The starting design was a helical minibinder of 71 residues, modelled against an MPN domain-containing protein from Bacteroidota.

Target: MSNWNFEIIEFIEEFKIILLNRAHRVLGIVPISVGGTAGTICDPKVIYVTALKCNAASIVLVHNHPSGNLRPSQADIELTKKLKAAGQFLDLPVLDHIILTRDSYFSFADEGYL

Starting design: QYVFSREEIRRMIREAKKEAKDPEEAIRIGIRLARRAIEELGIEDPEERIRRYLDLVIELLKFFGEFYDEQ

This is the structural model for those sequences.
């Protein structure tokens, strides 16, 4: 049992969101996208449609960088800013954005990006 | 395979609650505490370390509401 597929973590980018309800309990962990040669860039509309359909009250973003580069890309930063802003208007805050590699992890909140 | 006990997760959430001003900040602090707990285990295999980190974060979130609302 694993919350991430470590057999492909160095080959395929996956983006998932963790959905929480108003009681701050996990509703589910939902895959949003798979693949992409320039990284997996997610449409904010897809993320929010998913969160709203599940009646989520907040979300945590998680994706991996197959390259092993732990630093967020410009696209990651821009996506997170858009989601944070949209979340403020929808009362659906982004609590954190976690980047995984095969051997390390990065938290936007811990590193001051959120 | 080391698994964080329900009591260890409870303590992380209660510690985060003491430091935080609201539940959102407490969740963020809880995730930071999870990172530190994994680092303290000294897991040498990088894949196992990342797997354990993500598992702990998810377990912490699963129990967050329950332990945050305790007296």
């Amino acid at each position: 049992m694993s919350n991430w597929n470590f057999e492909i973590i160095e080959f395929i980018e996956e983006f998932k969101i963790i959905l929480l309800n108003r009681a701050h309990r996990v509703l589910g962990i939902v895959p949003i996208s798979v693949g992409g040669t320039a990284g997996t860039i997610c449409d904010p509309k897809v993320i929010y449609v998913t969160a709203l359909k599940c009646n989520a009250a907040s979300i945590v973003l998680v994706h991996n960088h197959p390259s092993g580069n732990l630093r967020p890309s410009q696209a990651d930063i821009e996506l997170t800013k858009k989601l944070k802003a949209a979340g403020q208007f929808l009362d659906l805050p982004v609590l954190d954005h976690i980047i995984l590699t095969r051997d390390s992890y990065f938290s936007f909140a811990d590193e001051g990006y959120l | 395979q080391y698994v964080f006990s329900r009591e260890e997760i409870r303590r992380m959430i209660r510690e985060a609650k003491k430091e935080a001003k609201d539940p959102e900040e407490a969740i963020r602090i809880g995730i930071r505490l999870a990172r530190r707990a994994i680092e303290e285990l000294g897991i040498e295999d990088p894949e196992e370390r990342i797997r354990r980190y993500l598992d702990l974060v998810i377990e912490l979130l699963k129990f967050f509401g329950e332990f945050y609302d305790e007296q």

The binder rested on its second and third helices. Helix 2 lay against the target's H24, L95 and D110, while helix 3 ran from the target's D103 and Y105, past N3 and F6, to the loop around H24. All structures and binding effects described here came from computation, and none was measured.

## Mutant 1: positions 35 and 47

The edits were R to E at position 35 and E to R at position 47. R35 had touched target Y105 and formed a salt bridge with target D110; E47 had leaned on target F6. Model output showed greatly impaired binding. No reliable pose emerged, but E35 would probably have been repelled by target D110, and R47 by target R102.

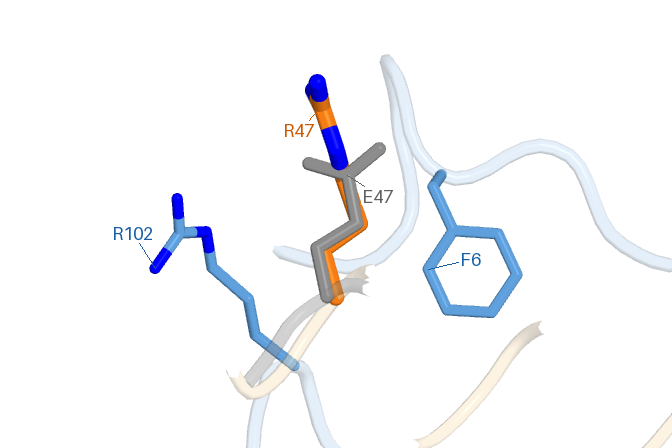
E to R at position 47, overlaid on the earlier pose near target F6 and R102, with the old side chain gray, the new one orange and target residues blue. These views use one predicted model apiece and draw its polar contacts as dashes; a bond that most other predictions lack is treated as absent in the text.

## Mutant 2: positions 50 and 53

Next came I to N at position 50 and Y to M at position 53. I50 had nestled among target F6, D103, S104 and Y105, and Y53 against target L100 and Y105. Grafting these on sharply loosened the predicted grip, leaving the placement uncertain. A polar amide and a flexible chain were probably poor substitutes in this largely hydrophobic patch.

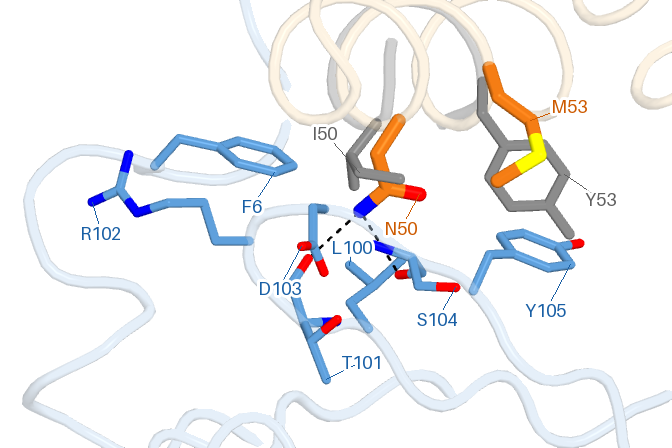
I to N at position 50 and Y to M at position 53, near target F6, L100 and Y105.

## Mutant 3: positions 50 and 64

This mutant combined I to A at position 50, beside target F6 and Y105, with F to R at position 64, whose ring had met target H24. Predicted binding dropped, and no dependable pose was found. Both edits removed nonpolar surface, so either could have been responsible.

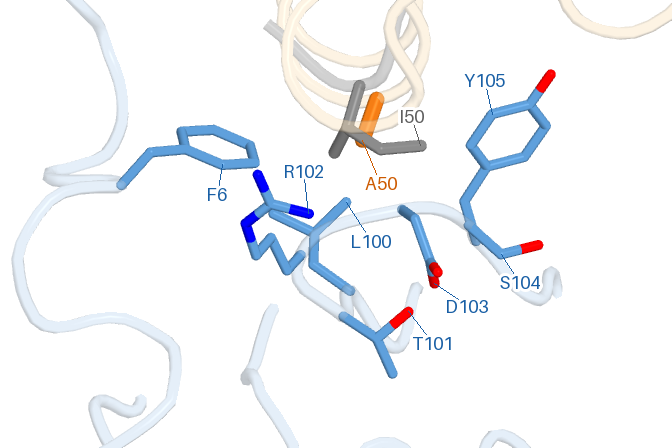
I to A at position 50, near target F6, D103, S104 and Y105.

## Mutant 4: positions 24 and 32

The edits were E to L at position 24, which had touched target P93 and L95, and R to H at position 32, which had paired with target D110. The model reported impaired binding and no clear pose. Histidine, shorter and usually neutral, was unlikely to preserve the salt bridge.

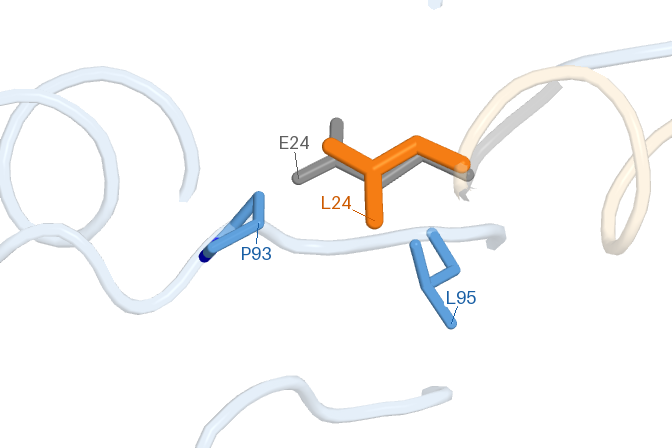
E to L at position 24, near target P93 and L95.

## Mutant 5: positions 31 and 54

Here I to Q at position 31 accompanied L to M at position 54. I31 had only grazed target D96 and I98, whereas L54 had rested on target N3 and W4. The modelled grip loosened greatly, without a trustworthy pose. Glutamine may have disturbed the binder's own packing, or methionine may have fitted the target poorly.

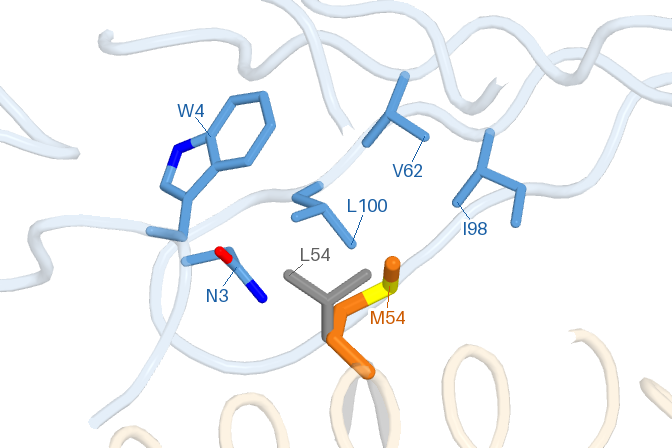
L to M at position 54, near target N3, W4 and L100.

## Mutant 6: positions 53 and 66

Y to M at position 53, next to target L100 and Y105, was paired with E to Y at position 66, which had brushed target R25. Computed binding fell. Y66 lay against target R25, but M53 kept only target Y105, and the binder's I50 lost touch with that residue. Thinner packing there may have outweighed the new contact.

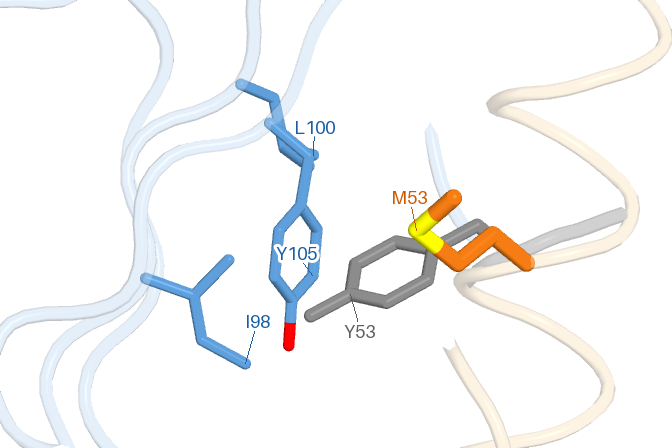
Y to M at position 53, near target I98, L100 and Y105.

## Mutant 7: positions 24 and 47

The edits were E to D at position 24, beside target P93 and L95, and E to A at position 47, beside target F6. Model output showed essentially unaltered binding. D24 retained target L95, while A47 merely skimmed target R102. The contacts given up were apparently dispensable.

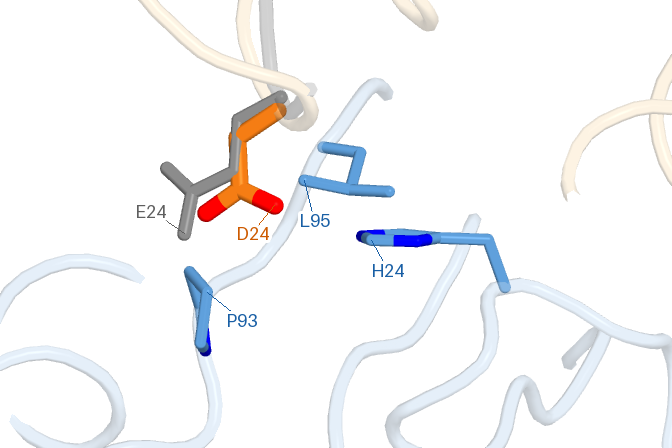
E to D at position 24, near target H24, P93 and L95.

## Mutant 8: positions 23 and 24

This mutant carried P to L at position 23, which had touched target H24, and E to F at position 24, which had touched target P93 and L95. These edits loosened the predicted grip and left the pose unresolved. Proline and an acid both suit the start of a helix, so bulky hydrophobic replacements may have unsettled helix 2.

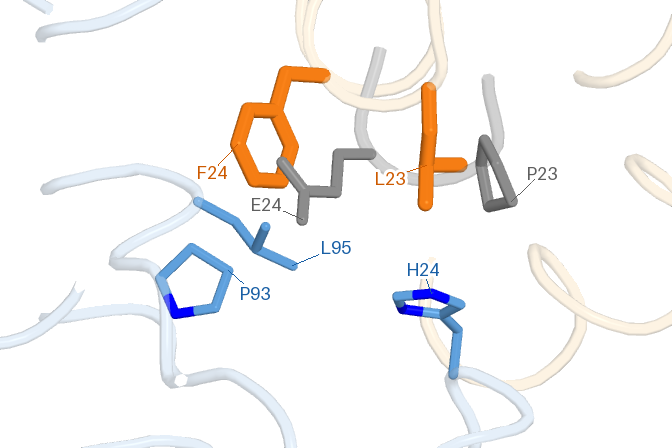
P to L at position 23 and E to F at position 24, near target H24, P93 and L95.

## Mutant 9: positions 54 and 58

L to N at position 54 came with I to M at position 58. L54 had contacted target N3 and W4, and I58 target N3 and I29. Predicted binding dropped steeply, with no settled pose. Burying an amide in the hydrophobic middle of the interface was one plausible cost.

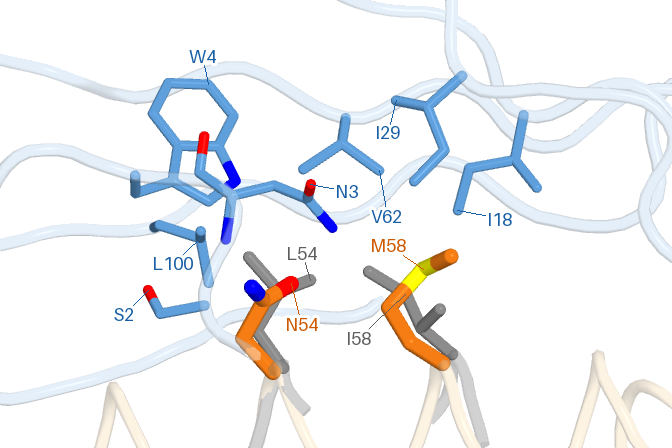
L to N at position 54 and I to M at position 58, near target N3, W4 and I29.

## Mutant 10: positions 28 and 51

The edits were R to Y at position 28 and R to W at position 51. R28 had hydrogen-bonded to the backbone of target V94 and L95; R51 had hydrogen-bonded to target S2 and lain against target F6. The model indicated severely impaired binding and no credible pose. Rigid rings probably could not reproduce arginine's reach and multiple hydrogen-bond donors.

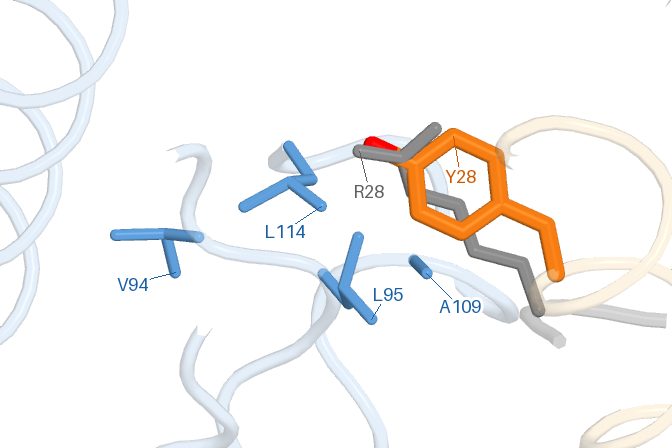
R to Y at position 28, near target V94, L95 and A109.

## Mutant 11: positions 24 and 58

Next were E to M at position 24, by target P93 and L95, and I to L at position 58, by target N3 and I29. The computed grip weakened, and the placement was doubtful. Losing the acid or shifting the side-chain branch might each have mattered.

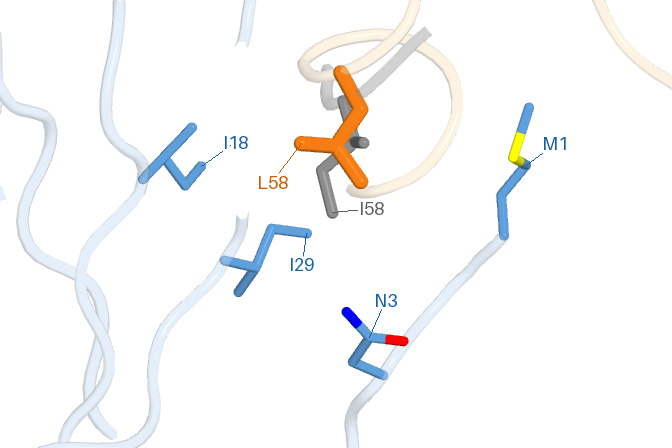
I to L at position 58, near target N3, I18 and I29.

## Mutant 12: positions 34 and 65

This mutant joined A to V at position 34, which had no lasting target contact, with G to A at position 65, whose backbone had hydrogen-bonded to that of target H24. Predicted binding rose, making this the best design so far, and both edits were carried forward. A65 traded the hydrogen bond for contact with target R25, while V34 stayed clear of the target. Alanine may have steadied helix 3, and valine may have filled out the binder's core.

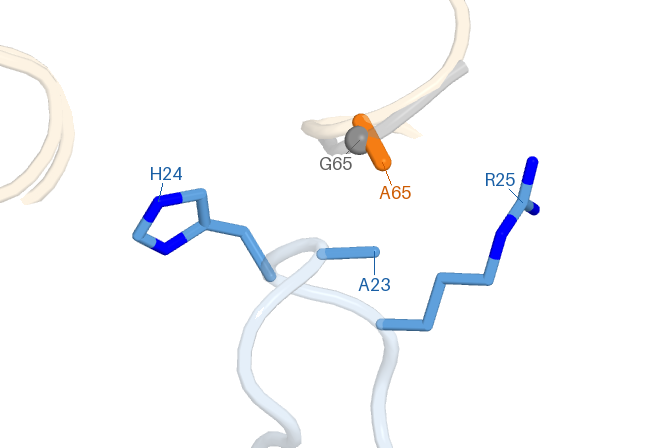
G to A at position 65, near target A23, H24 and R25.

## Mutant 13: positions 49 and 62

The edits were R to I at position 49, which had hydrogen-bonded to the backbone of target D103, and K to S at position 62, which had rested on target V26. Model output showed strongly impaired binding. I49 scarcely reached target Y105, and S62 scarcely reached target V26. The replacements were probably too short.

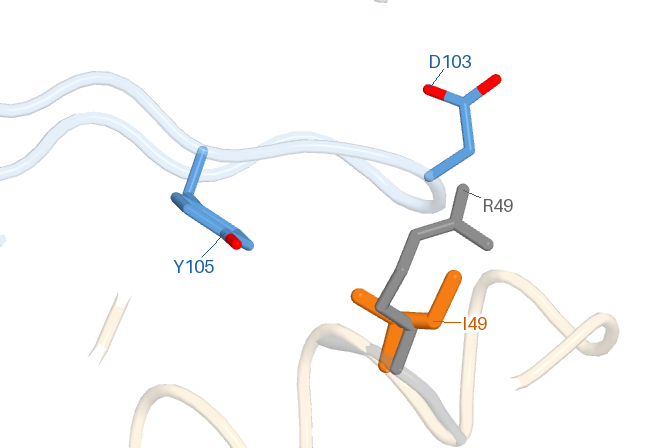
R to I at position 49, near target D103 and Y105.

## Mutant 14: positions 64 and 65

F to I at position 64, against target H24, was combined with A back to G at position 65, against target R25. Grafting these onto the best design so far greatly loosened its predicted grip. G65 regained its backbone hydrogen bond, but I64 hardly met target H24. That bond evidently could not make up for the lost ring and methyl group.

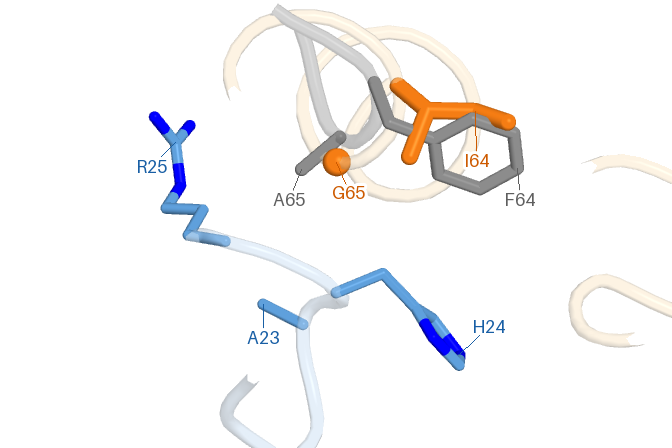
F to I at position 64 and A to G at position 65, near target H24 and R25.

## Mutant 15: positions 50 and 66

The edits were I to V at position 50, then touching target F6, L100, D103, S104 and Y105, and E to D at position 66, then without a stable target contact. Predicted binding rose markedly, and both edits passed into the new best design so far. V50 kept all those neighbors except L100, and D66 formed a salt bridge with target R25, although the binder's R49 lost its hydrogen bond. The shorter acid may have positioned its charge better, but neither edit was tested alone.

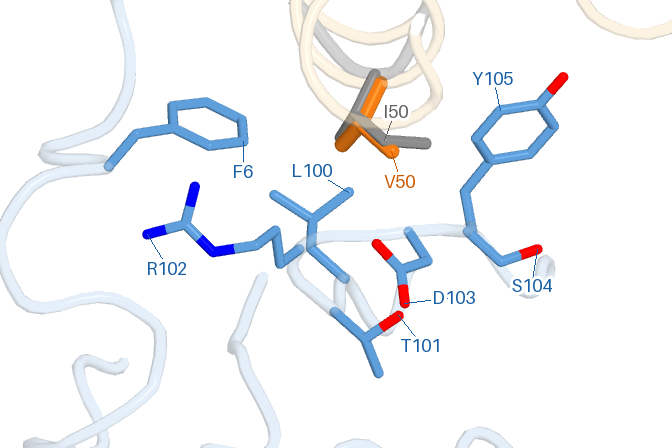
I to V at position 50, near target F6, L100 and Y105.

## Mutant 16: positions 51 and 53

This mutant carried R to N at position 51, which had engaged target S2 and F6, and Y to L at position 53, which had covered target L100 and Y105. The model gave heavily impaired binding and no convincing pose. Both smaller side chains probably fell short of their partners.

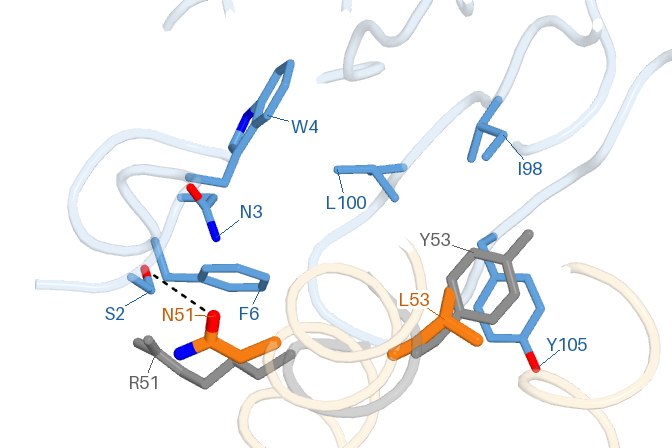
R to N at position 51 and Y to L at position 53, near target S2, F6, L100 and Y105.

## Mutant 17: positions 53 and 54

Y to F at position 53, by target L100 and Y105, came with L to V at position 54, by target N3 and W4. The predicted grip slackened. F53 kept its partners and added target I98, and the binder's R35 and D55 gained polar contacts with target E111 and N3, respectively. V54, however, left target N3 and W4 for L100. That shift, or the missing tyrosine hydroxyl, may have been the cost.

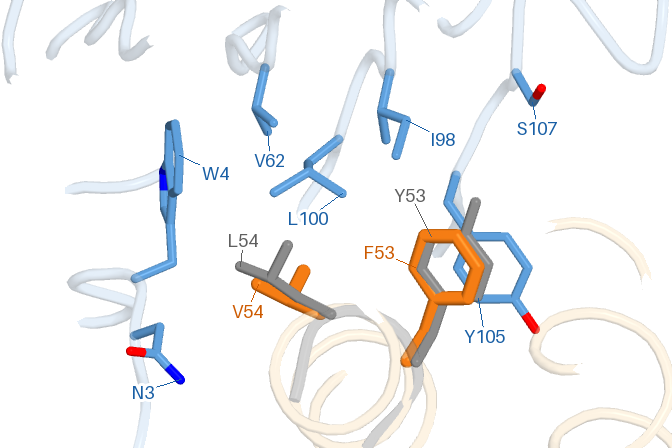
Y to F at position 53 and L to V at position 54, near target W4, I98, L100 and Y105.

## Mutant 18: positions 35 and 53

The edits were R to K at position 35, which had paired with target D110, and Y to L at position 53, which had touched target L100 and Y105. Computed binding dropped sharply. K35 bridged target D96 and D110 and hydrogen-bonded to target S107. Yet L53 lost target L100, and the binder's R28, R32 and V50 each gave up a contact. Added polar bonds apparently did not compensate for the altered packing.

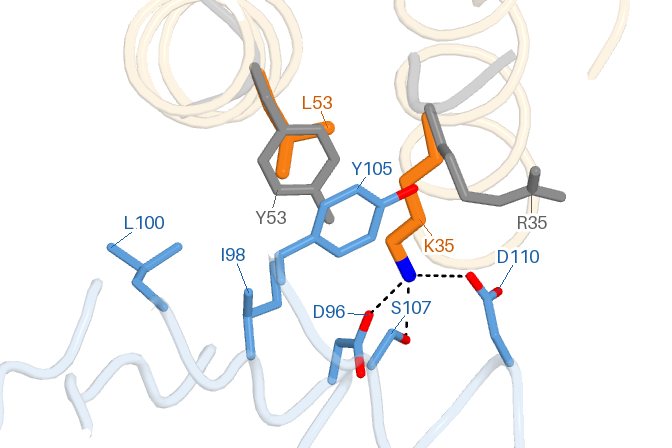
R to K at position 35 and Y to L at position 53, near target D96, L100, Y105 and D110.

## What the target favored

The best design overall was mutant 15, with V34, V50, A65 and D66. It had a confidently modelled interface and far better predicted binding than the start.

Final design: QYVFSREEIRRMIREAKKEAKDPEEAIRIGIRLVRRAIEELGIEDPEERVRRYLDLVIELLKFFADFYDEQ

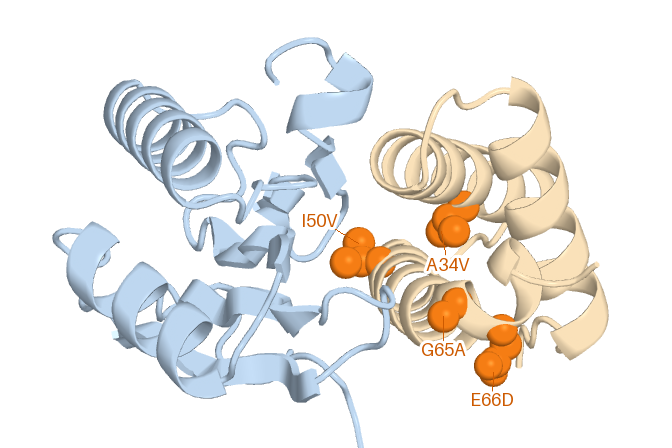
The final complex, with the target pale blue, the binder pale orange and side chains that differ from the start as orange spheres.

Because edits always came in pairs, the preferences at single positions remained inferences. The predictions favored a hydrophobic stripe on binder helix 3: a small branched residue at 50 against target F6 and Y105, tyrosine at 53 over target L100 and Y105, leucine at 54 on target N3 and W4, and isoleucine at 58 by target I29. At the target's H24 and R25, they favored the binder's aromatic F64, small A65 and acidic D66.

Around that stripe, the predictions favored long basic side chains on the binder: R28 at the backbone of target V94 and L95, R32 and R35 by target D110, R49 by target Y105, R51 at target S2 and K62 on target V26. Binder position 24 accepted either acid, and 47 tolerated alanine. The changes to avoid, judging by the models, were polar residues within the stripe, loss of the ring at 53 or 64, hydrophobic residues at 24, shortening the basic side chains and placing like charges opposite each other.